# A nanobody against a Bacteroidota phosphoribosylpyrophosphate synthetase

The starting design was a 113-residue nanobody that set its three CDR loops and part of its framework against a Bacteroidota phosphoribosylpyrophosphate synthetase, possibly a single domain of the enzyme.

Target sequence: MQYEIPSTDADMKTLSSCINKLASDGYTEQFQISEDGLLSSGKGKNYRPEQVHVVNFFRFEGSSDPDDNSILYAIETDGGEKGTLTDAYGTYADPRVGKFMKEVEDISKKK

Starting nanobody: DVQLVESGGGLVQPGGSLRLSCAASESILGGRMWAWYRQGPGEQRELVAVIMSKKNQEYADSVKGRFTISRDNAKNMVYLLMSNLRPEDTAVYYCNRLAYGPWGQGTQVTVSS

This is the structural model for those sequences.
């Protein structure tokens, strides 16, 4: 007697539903980029790119306007934190986030 | 550096309403995504609502139908209208860009009878 709903794109259809799903899987930190690296709100700690492991990422197409496109990174750090980082995707992506992410070597995508 | 000033918090009874405001030191017109977060006592910070450059909106399930994010580009402001407040909405609320910090001081919302 198990009621498992198969994983579907419906749970990952929007930015907010994907964040909520990831939080239920333990990715509860809200990361941001600061002058000193990837900043966690929980520990107040900055991580350098080599300490950052992107274990999945998700792109979201807004309406037909590319200005509303976004990307969500699921991240694990060497300090044992799990969380997410969100940015605009494409032309309007934050250049500071892009610069940091170019230096992250451990980037994966799960099917 | 972007500076953000959150205001509008306070003590409110369950079922009540509040409107939070976020004044930004740089223009919000440039296609930026803006968000409200909250952090309750002893809890991790939670993303509550997002508004995109074309005013598309997304909400955490815990607040859908009760909270509304909006932006006024002419006034360089982001807002959170909170309705039908519950004790579990008690938190410090922060406005921010999604990807870039650091965090501001936030504004305290306390829902108590």
């Amino acid at each position: 007697m198990q009621y498992e709903i198969p994983s579907t794109d419906a749970d990952m259809k929007t930015l907010s539903s994907c964040i909520n799903k990831l939080a239920s899987d333990g990715y509860t930190e809200q990361f941001q980029i600061s002058e000193d690296g990837l900043l966690s709100s929980g520990k107040g700690k900055n991580y350098r790119p080599e300490q950052v492991h992107v274990v999945n990422f998700f792109r979201f197409e807004g309406s037909s306007d590319p200005d509303d496109n976004s990307i969500l990174y699921a991240i694990e750090t060497d300090g044992g934190e799990k969380g997410t980082l969100t940015d605009a995707y494409g032309t309007y992506a934050d250049p500071r986030v892009g610069k940091f992410m170019k230096e992250v070597e451990d980037i994966s995508k799960k099917k | 550096d972007v500076q953000l000033v959150e205001s509008g918090g306070g003590l409110v009874q369950p079922g009540g309403s509040l409107r939070l405001s976020c004044a930004a030191s740089e223009s919000i017109l440039g296609g930026r995504m803006w968000a409200w977060y909250r952090q309750g006592p002893g809890e991790q910070r939670e993303l509550v609502a997002v508004i995109m450059s074309k005013k598309n909106q997304e909400y955490a399930d815990s607040v859908k139908g009760r909270f509304t994010i909006s932006r006024d580009n002419a006034k360089n402001m982001v807002y959170l209208l909170m309705s039908n407040l519950r004790p579990e909405d008690t938190a410090v609320y922060y406005c921010n860009r999604l990807a870039y910090g650091p965090w501001g001081q936030g504004t305290q919302v306390t829902v108590s009878s």

All structures and effects on binding were computed, not measured. Residues are numbered sequentially along each chain, without an antibody numbering scheme.

CDR2 stretched from the target helix beginning at L15 and S16 to an acidic patch formed by D65, D67 and D68. In CDR1, M33 rested on target S70, D87 and A88, while CDR3 ran alongside target Q32, I33 and T86. Each mutant was made from the best design so far, called the reference, and compared with it.

## CDR2 between the helix and the acidic patch

The first mutant, S53Y/N56Y/E58L, was expected to hurt binding severely. Binder S53 and N56 had donated hydrogen bonds to target D68, and E58 had bonded to the backbone of target L15 and S16 and to the S16 hydroxyl. The mutant could not be placed reliably on the target, and the loss could not be assigned to any one replacement.

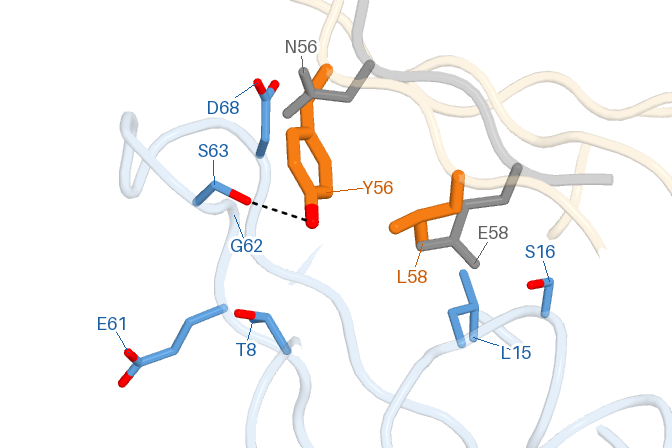
E58L and N56Y, with old side chains in gray, new ones in orange and target residues, including L15, S16 and D68, in blue. The close-ups each come from a single predicted structure, whose polar contacts are dashed; the discussion ignores those that don't recur across predictions.

E58F alone was also expected to hurt badly, and again no dependable pose emerged. The first turn of a helix exposes backbone NH groups that a carboxylate can cap. A phenyl ring cannot do this, so the replacement probably removed an anchor.

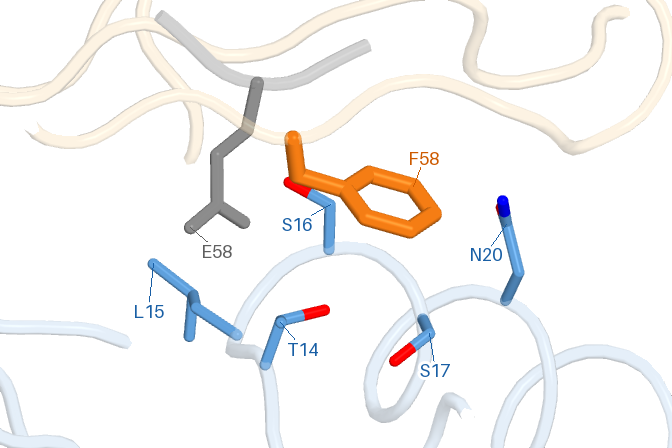
E58F beside target T14, L15 and S16.

For S53K, little change was expected, and the reference stayed. The serine's hydrogen bond to target D68 gave way to one from the binder backbone, and the lysine lay against target Y92. No salt bridge appeared despite the nearby acids.

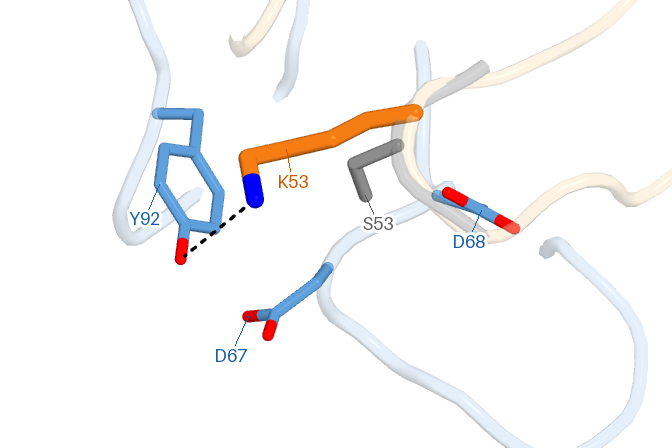
S53K near target D67, D68 and Y92.

## CDR3 and the target strands

A99N was expected to help, and this mutant became the reference. Alanine had touched target D87 and shared a main-chain hydrogen bond with I33. Asparagine instead settled against target L85 and T86 and bonded to the T86 backbone, suggesting that its short amide suited the exposed strand. Binder M33 also shifted from target S70 toward T86.

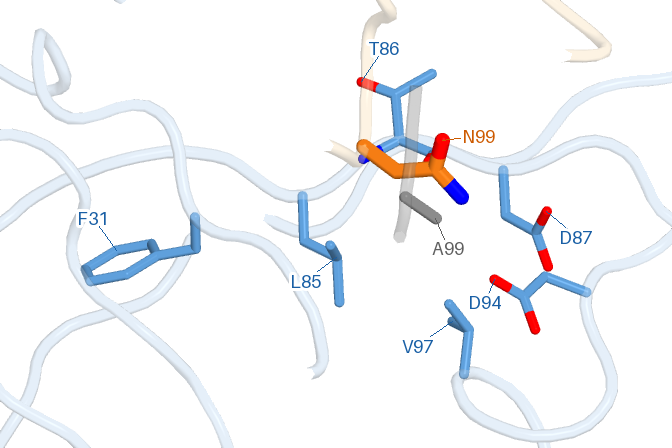
A99N among target F31, L85, T86 and D87.

## Charged side chains of CDR1 and CDR2

The charge reversal E58K was expected to hurt greatly. The glutamate's bonds to target L15 and S16 gave way to a complex too uncertain to interpret. Like leucine and phenylalanine, lysine has no side-chain acceptor, and its positive charge is a poor match for the start of a helix.

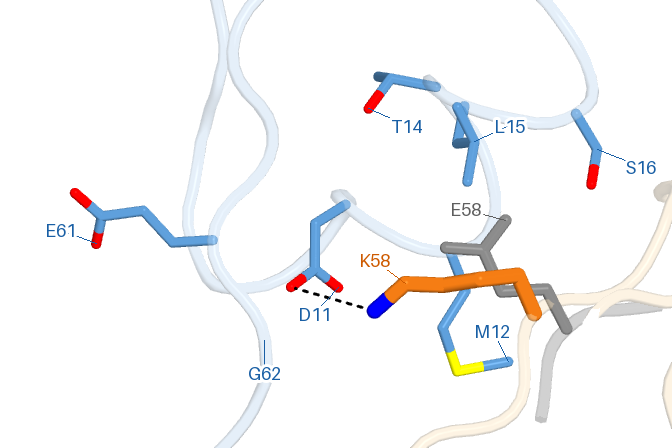
E58K near target T14, L15 and S16.

Another reversal, R32D, was expected to make no real difference and was not kept. Arginine had leaned on target Y92, whereas aspartate found no lasting partner, so that contact appeared dispensable.

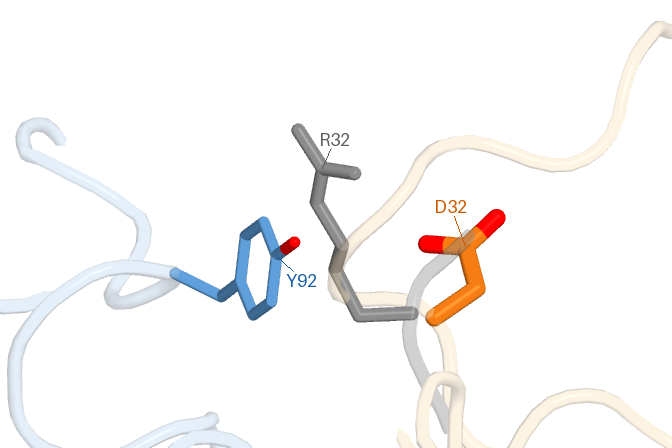
R32D beside target Y92.

K54F/E58D was expected to help and was carried forward. Binder position 54 gave up a salt bridge to target D67, but the ring lay against D65 and D67, and the backbone bond to D68 survived. Neighbouring binder K55 gained a salt bridge to target D65, perhaps compensating. The shorter D58 preserved the hydrogen bonds to target L15 and S16. Either replacement could have supplied the gain.

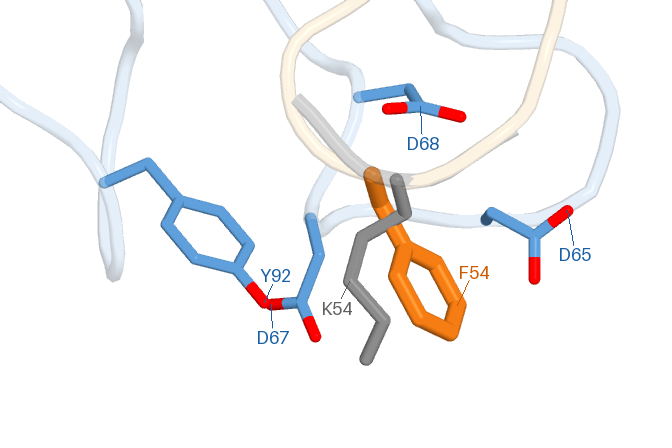
K54F with target D65, D67, D68 and Y92.

## The surface around target L15 and T86

In CDR3, L98I/N99D/Y100M was expected to hurt. Binder I98 reached target L15 and I19 as well as T86, but D99 lost the bond to the T86 backbone, and M100 lost the main-chain bond to target Q30. Aspartate lacks asparagine's hydrogen-bond donor, which offered one possible explanation, although that replacement was not tested alone.

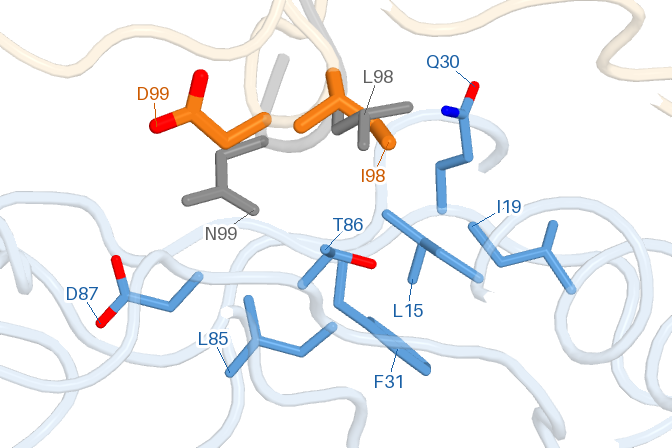
L98I and N99D near target L15, I19 and T86.

M52F was expected neither to help nor to hurt, and methionine was retained. Both side chains touched target L15 and D68, so the ring seemed to fit without adding anything.

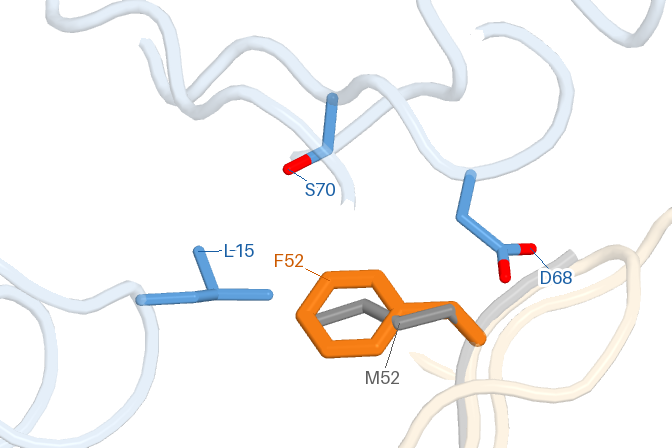
M52F beside target L15, D68 and S70.

The mutant M33F/N56G/Y59W was expected to help and became the reference. Binder F33 kept methionine's contacts with target S70, T86 and D87 and added L15 and A88, plausibly covering this surface more fully. G56 gave up side-chain bonds to target D65 and D68 but held the backbone bond to D68. W59 bonded to target S16 through its backbone, as tyrosine had. Binder N99 also gained main-chain bonds to target Q30 and S41. The benefit could be credited only to the set.

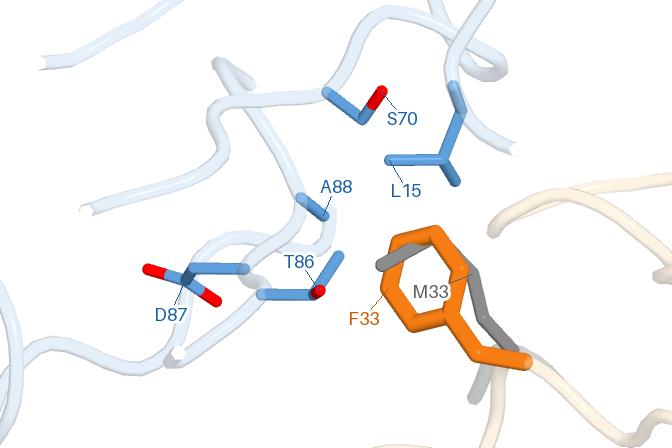
M33F against target L15, S70, T86, D87 and A88.

F33A/M52Y was expected to hurt substantially. Alanine no longer held any of the surface that the ring had covered, while Y52 kept the contacts with target L15 and D68. This pointed toward position 33, though a cost from the new hydroxyl could not be excluded.

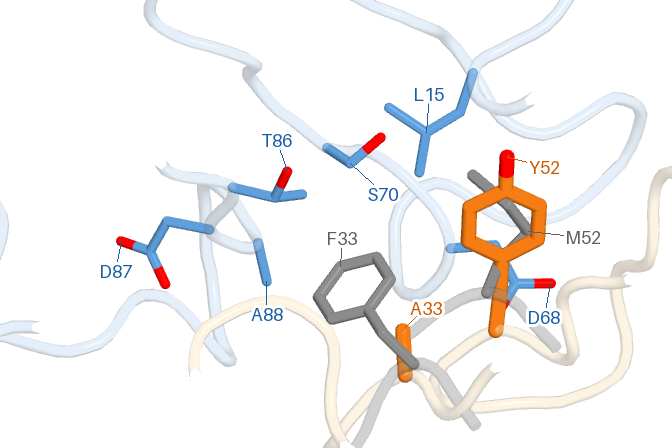
F33A and M52Y near target L15, D68, S70 and T86.

On its own, F33E was expected to hurt severely. Glutamate lost target L15 and only grazed S70, T86, D87 and A88. Poorer packing and the cost of putting a carboxylate near target D87 probably both contributed.

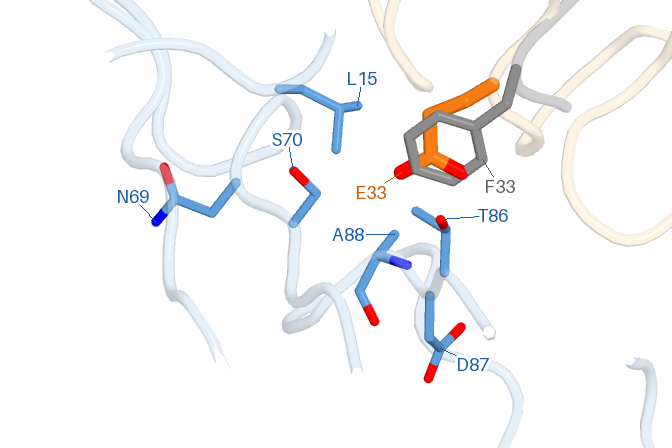
F33E facing target L15, S70, T86 and D87.

V50G/W59Y was likewise expected to hurt a great deal. Binder V50 had only brushed target L15 and S16, and glycine made no steady contact, while the restored Y59 lost the backbone bond to S16. These small changes did not readily explain so large an effect. Since tyrosine had served in earlier references, glycine may have loosened the strand supporting CDR2.

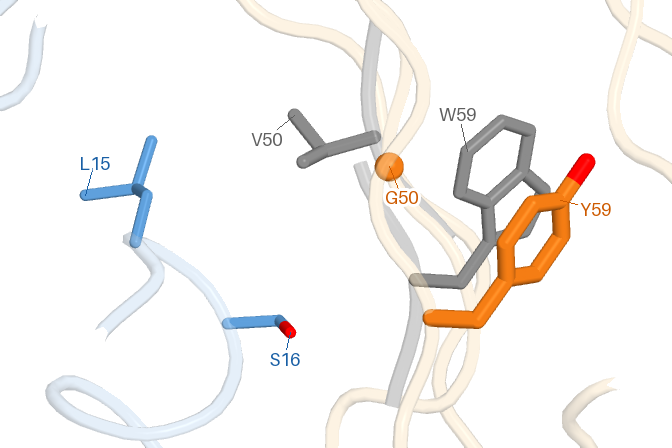
V50G and W59Y beside target L15 and S16.

Together, F33I/N96T/Y100W were expected to hurt heavily. Isoleucine, although hydrophobic, merely skimmed the target surface from L15 to A88 where phenylalanine had lain. T96 lost a faint contact with target Q30, and W100 lost the backbone bond to it. A branched side chain may substitute poorly for a flat ring, but the CDR3 replacements could have shared the blame.

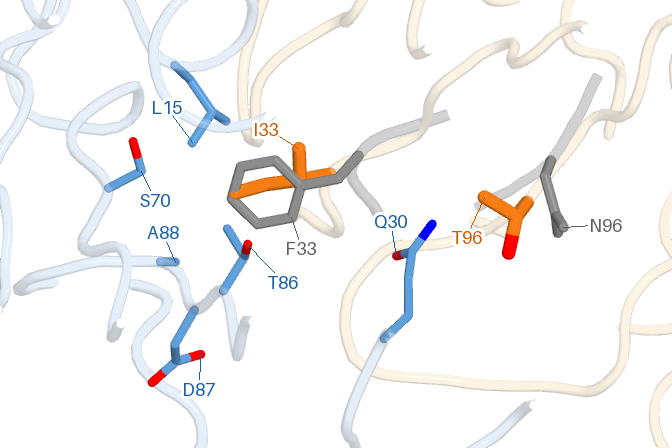
F33I and N96T with target L15, Q30, S70 and T86.

## Polar contacts of CDR3 and CDR2

R32S/N99G was expected to hurt markedly. S32 let go of target Y92. G99 kept its main-chain bond to target Q30 but lost the bonds to S41 and T86 and the packing against F31, L85 and T86. Because removing the arginine had been tolerated earlier, the missing asparagine was the likelier cause.

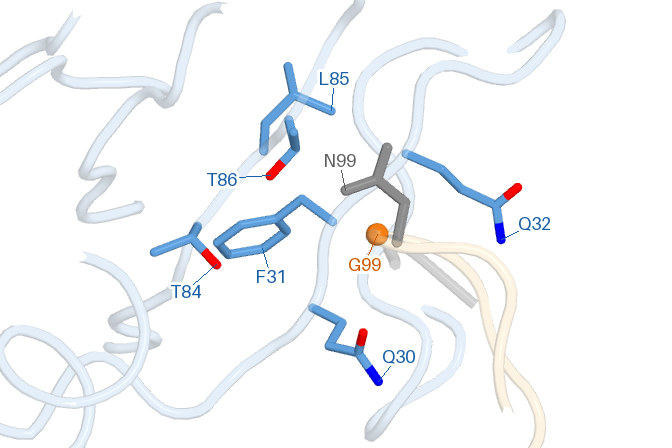
N99G near target Q30, F31, L85 and T86.

The pair S53K/N96Y was expected to hurt. Binder S53 had by now bonded to the backbone of target D67 and touched A88, whereas lysine scarcely reached D68. Y96 gained contact with target Q30, but binder Y100 lost its bond to that residue. S53K had been neutral in a different setting, so neither replacement could be cleared.

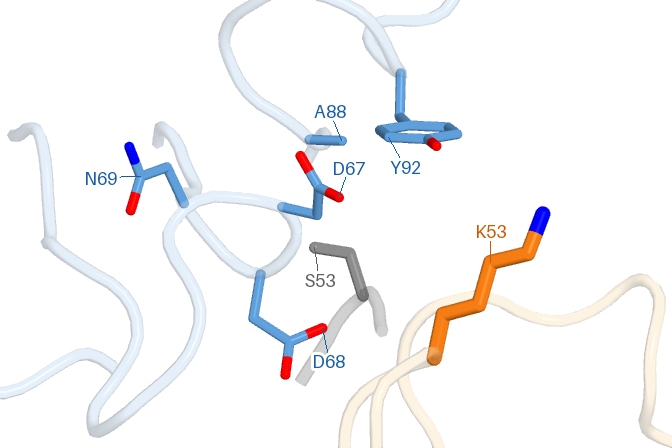
S53K among target D67, D68, A88 and Y92.

G56D/D58N was also expected to hurt. Binder D56 added hydrogen bonds to target S63 and S64. N58 still bonded to target S16 but lost aspartate's bonds to T14 and the L15 backbone. A weaker helix cap may have outweighed the new contacts, or the added charge may have sat poorly beside the acidic patch.

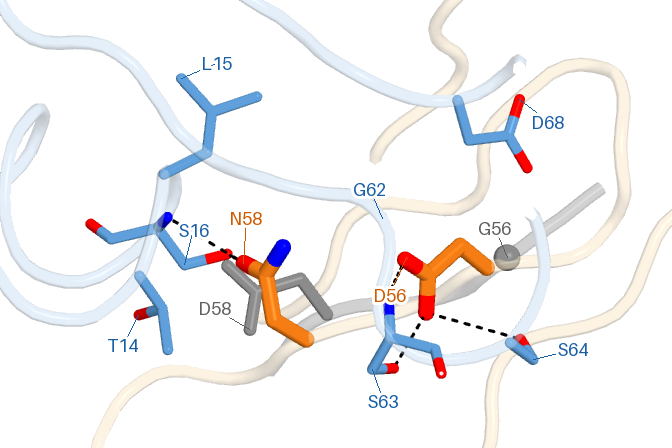
G56D and D58N near target T14, L15, S16, S63 and S64.

## The interface as a whole

The best design was the reference established by M33F/N56G/Y59W. In all, it carried M33F/K54F/N56G/E58D/Y59W/A99N. It was predicted to bind far better than the starting nanobody, with a confidently modelled interface.

Final nanobody: DVQLVESGGGLVQPGGSLRLSCAASESILGGRFWAWYRQGPGEQRELVAVIMSFKGQDWADSVKGRFTISRDNAKNMVYLLMSNLRPEDTAVYYCNRLNYGPWGQGTQVTVSS

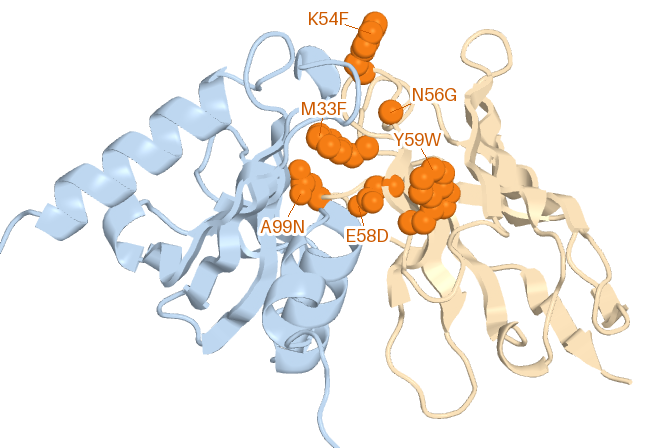
The final complex, with the target in pale blue, the binder in pale orange and the side chains that differ from the start as orange spheres.

The predictions favored three main features in the binder. One was a carboxylate at position 58 to cap the target helix at L15 and S16. Another was phenylalanine at 33, lying across target L15, S70 and T86 to A88. The third was asparagine at 99, fitted against the target strand and bonded to the T86 backbone. Around these, the CDR2 backbone at positions 54 to 56 held target D68, and the acidic patch accommodated an aromatic ring at 54.

Binder positions 32 and 52 tolerated the single replacements tried. The predictions disfavored hydrophobic or positive side chains at 58 and an acid at 33. On the less direct evidence of combined replacements, they also argued against a neutral amide at 58, small or branched residues at 33, glycine or aspartate at 99, and glycine at 50.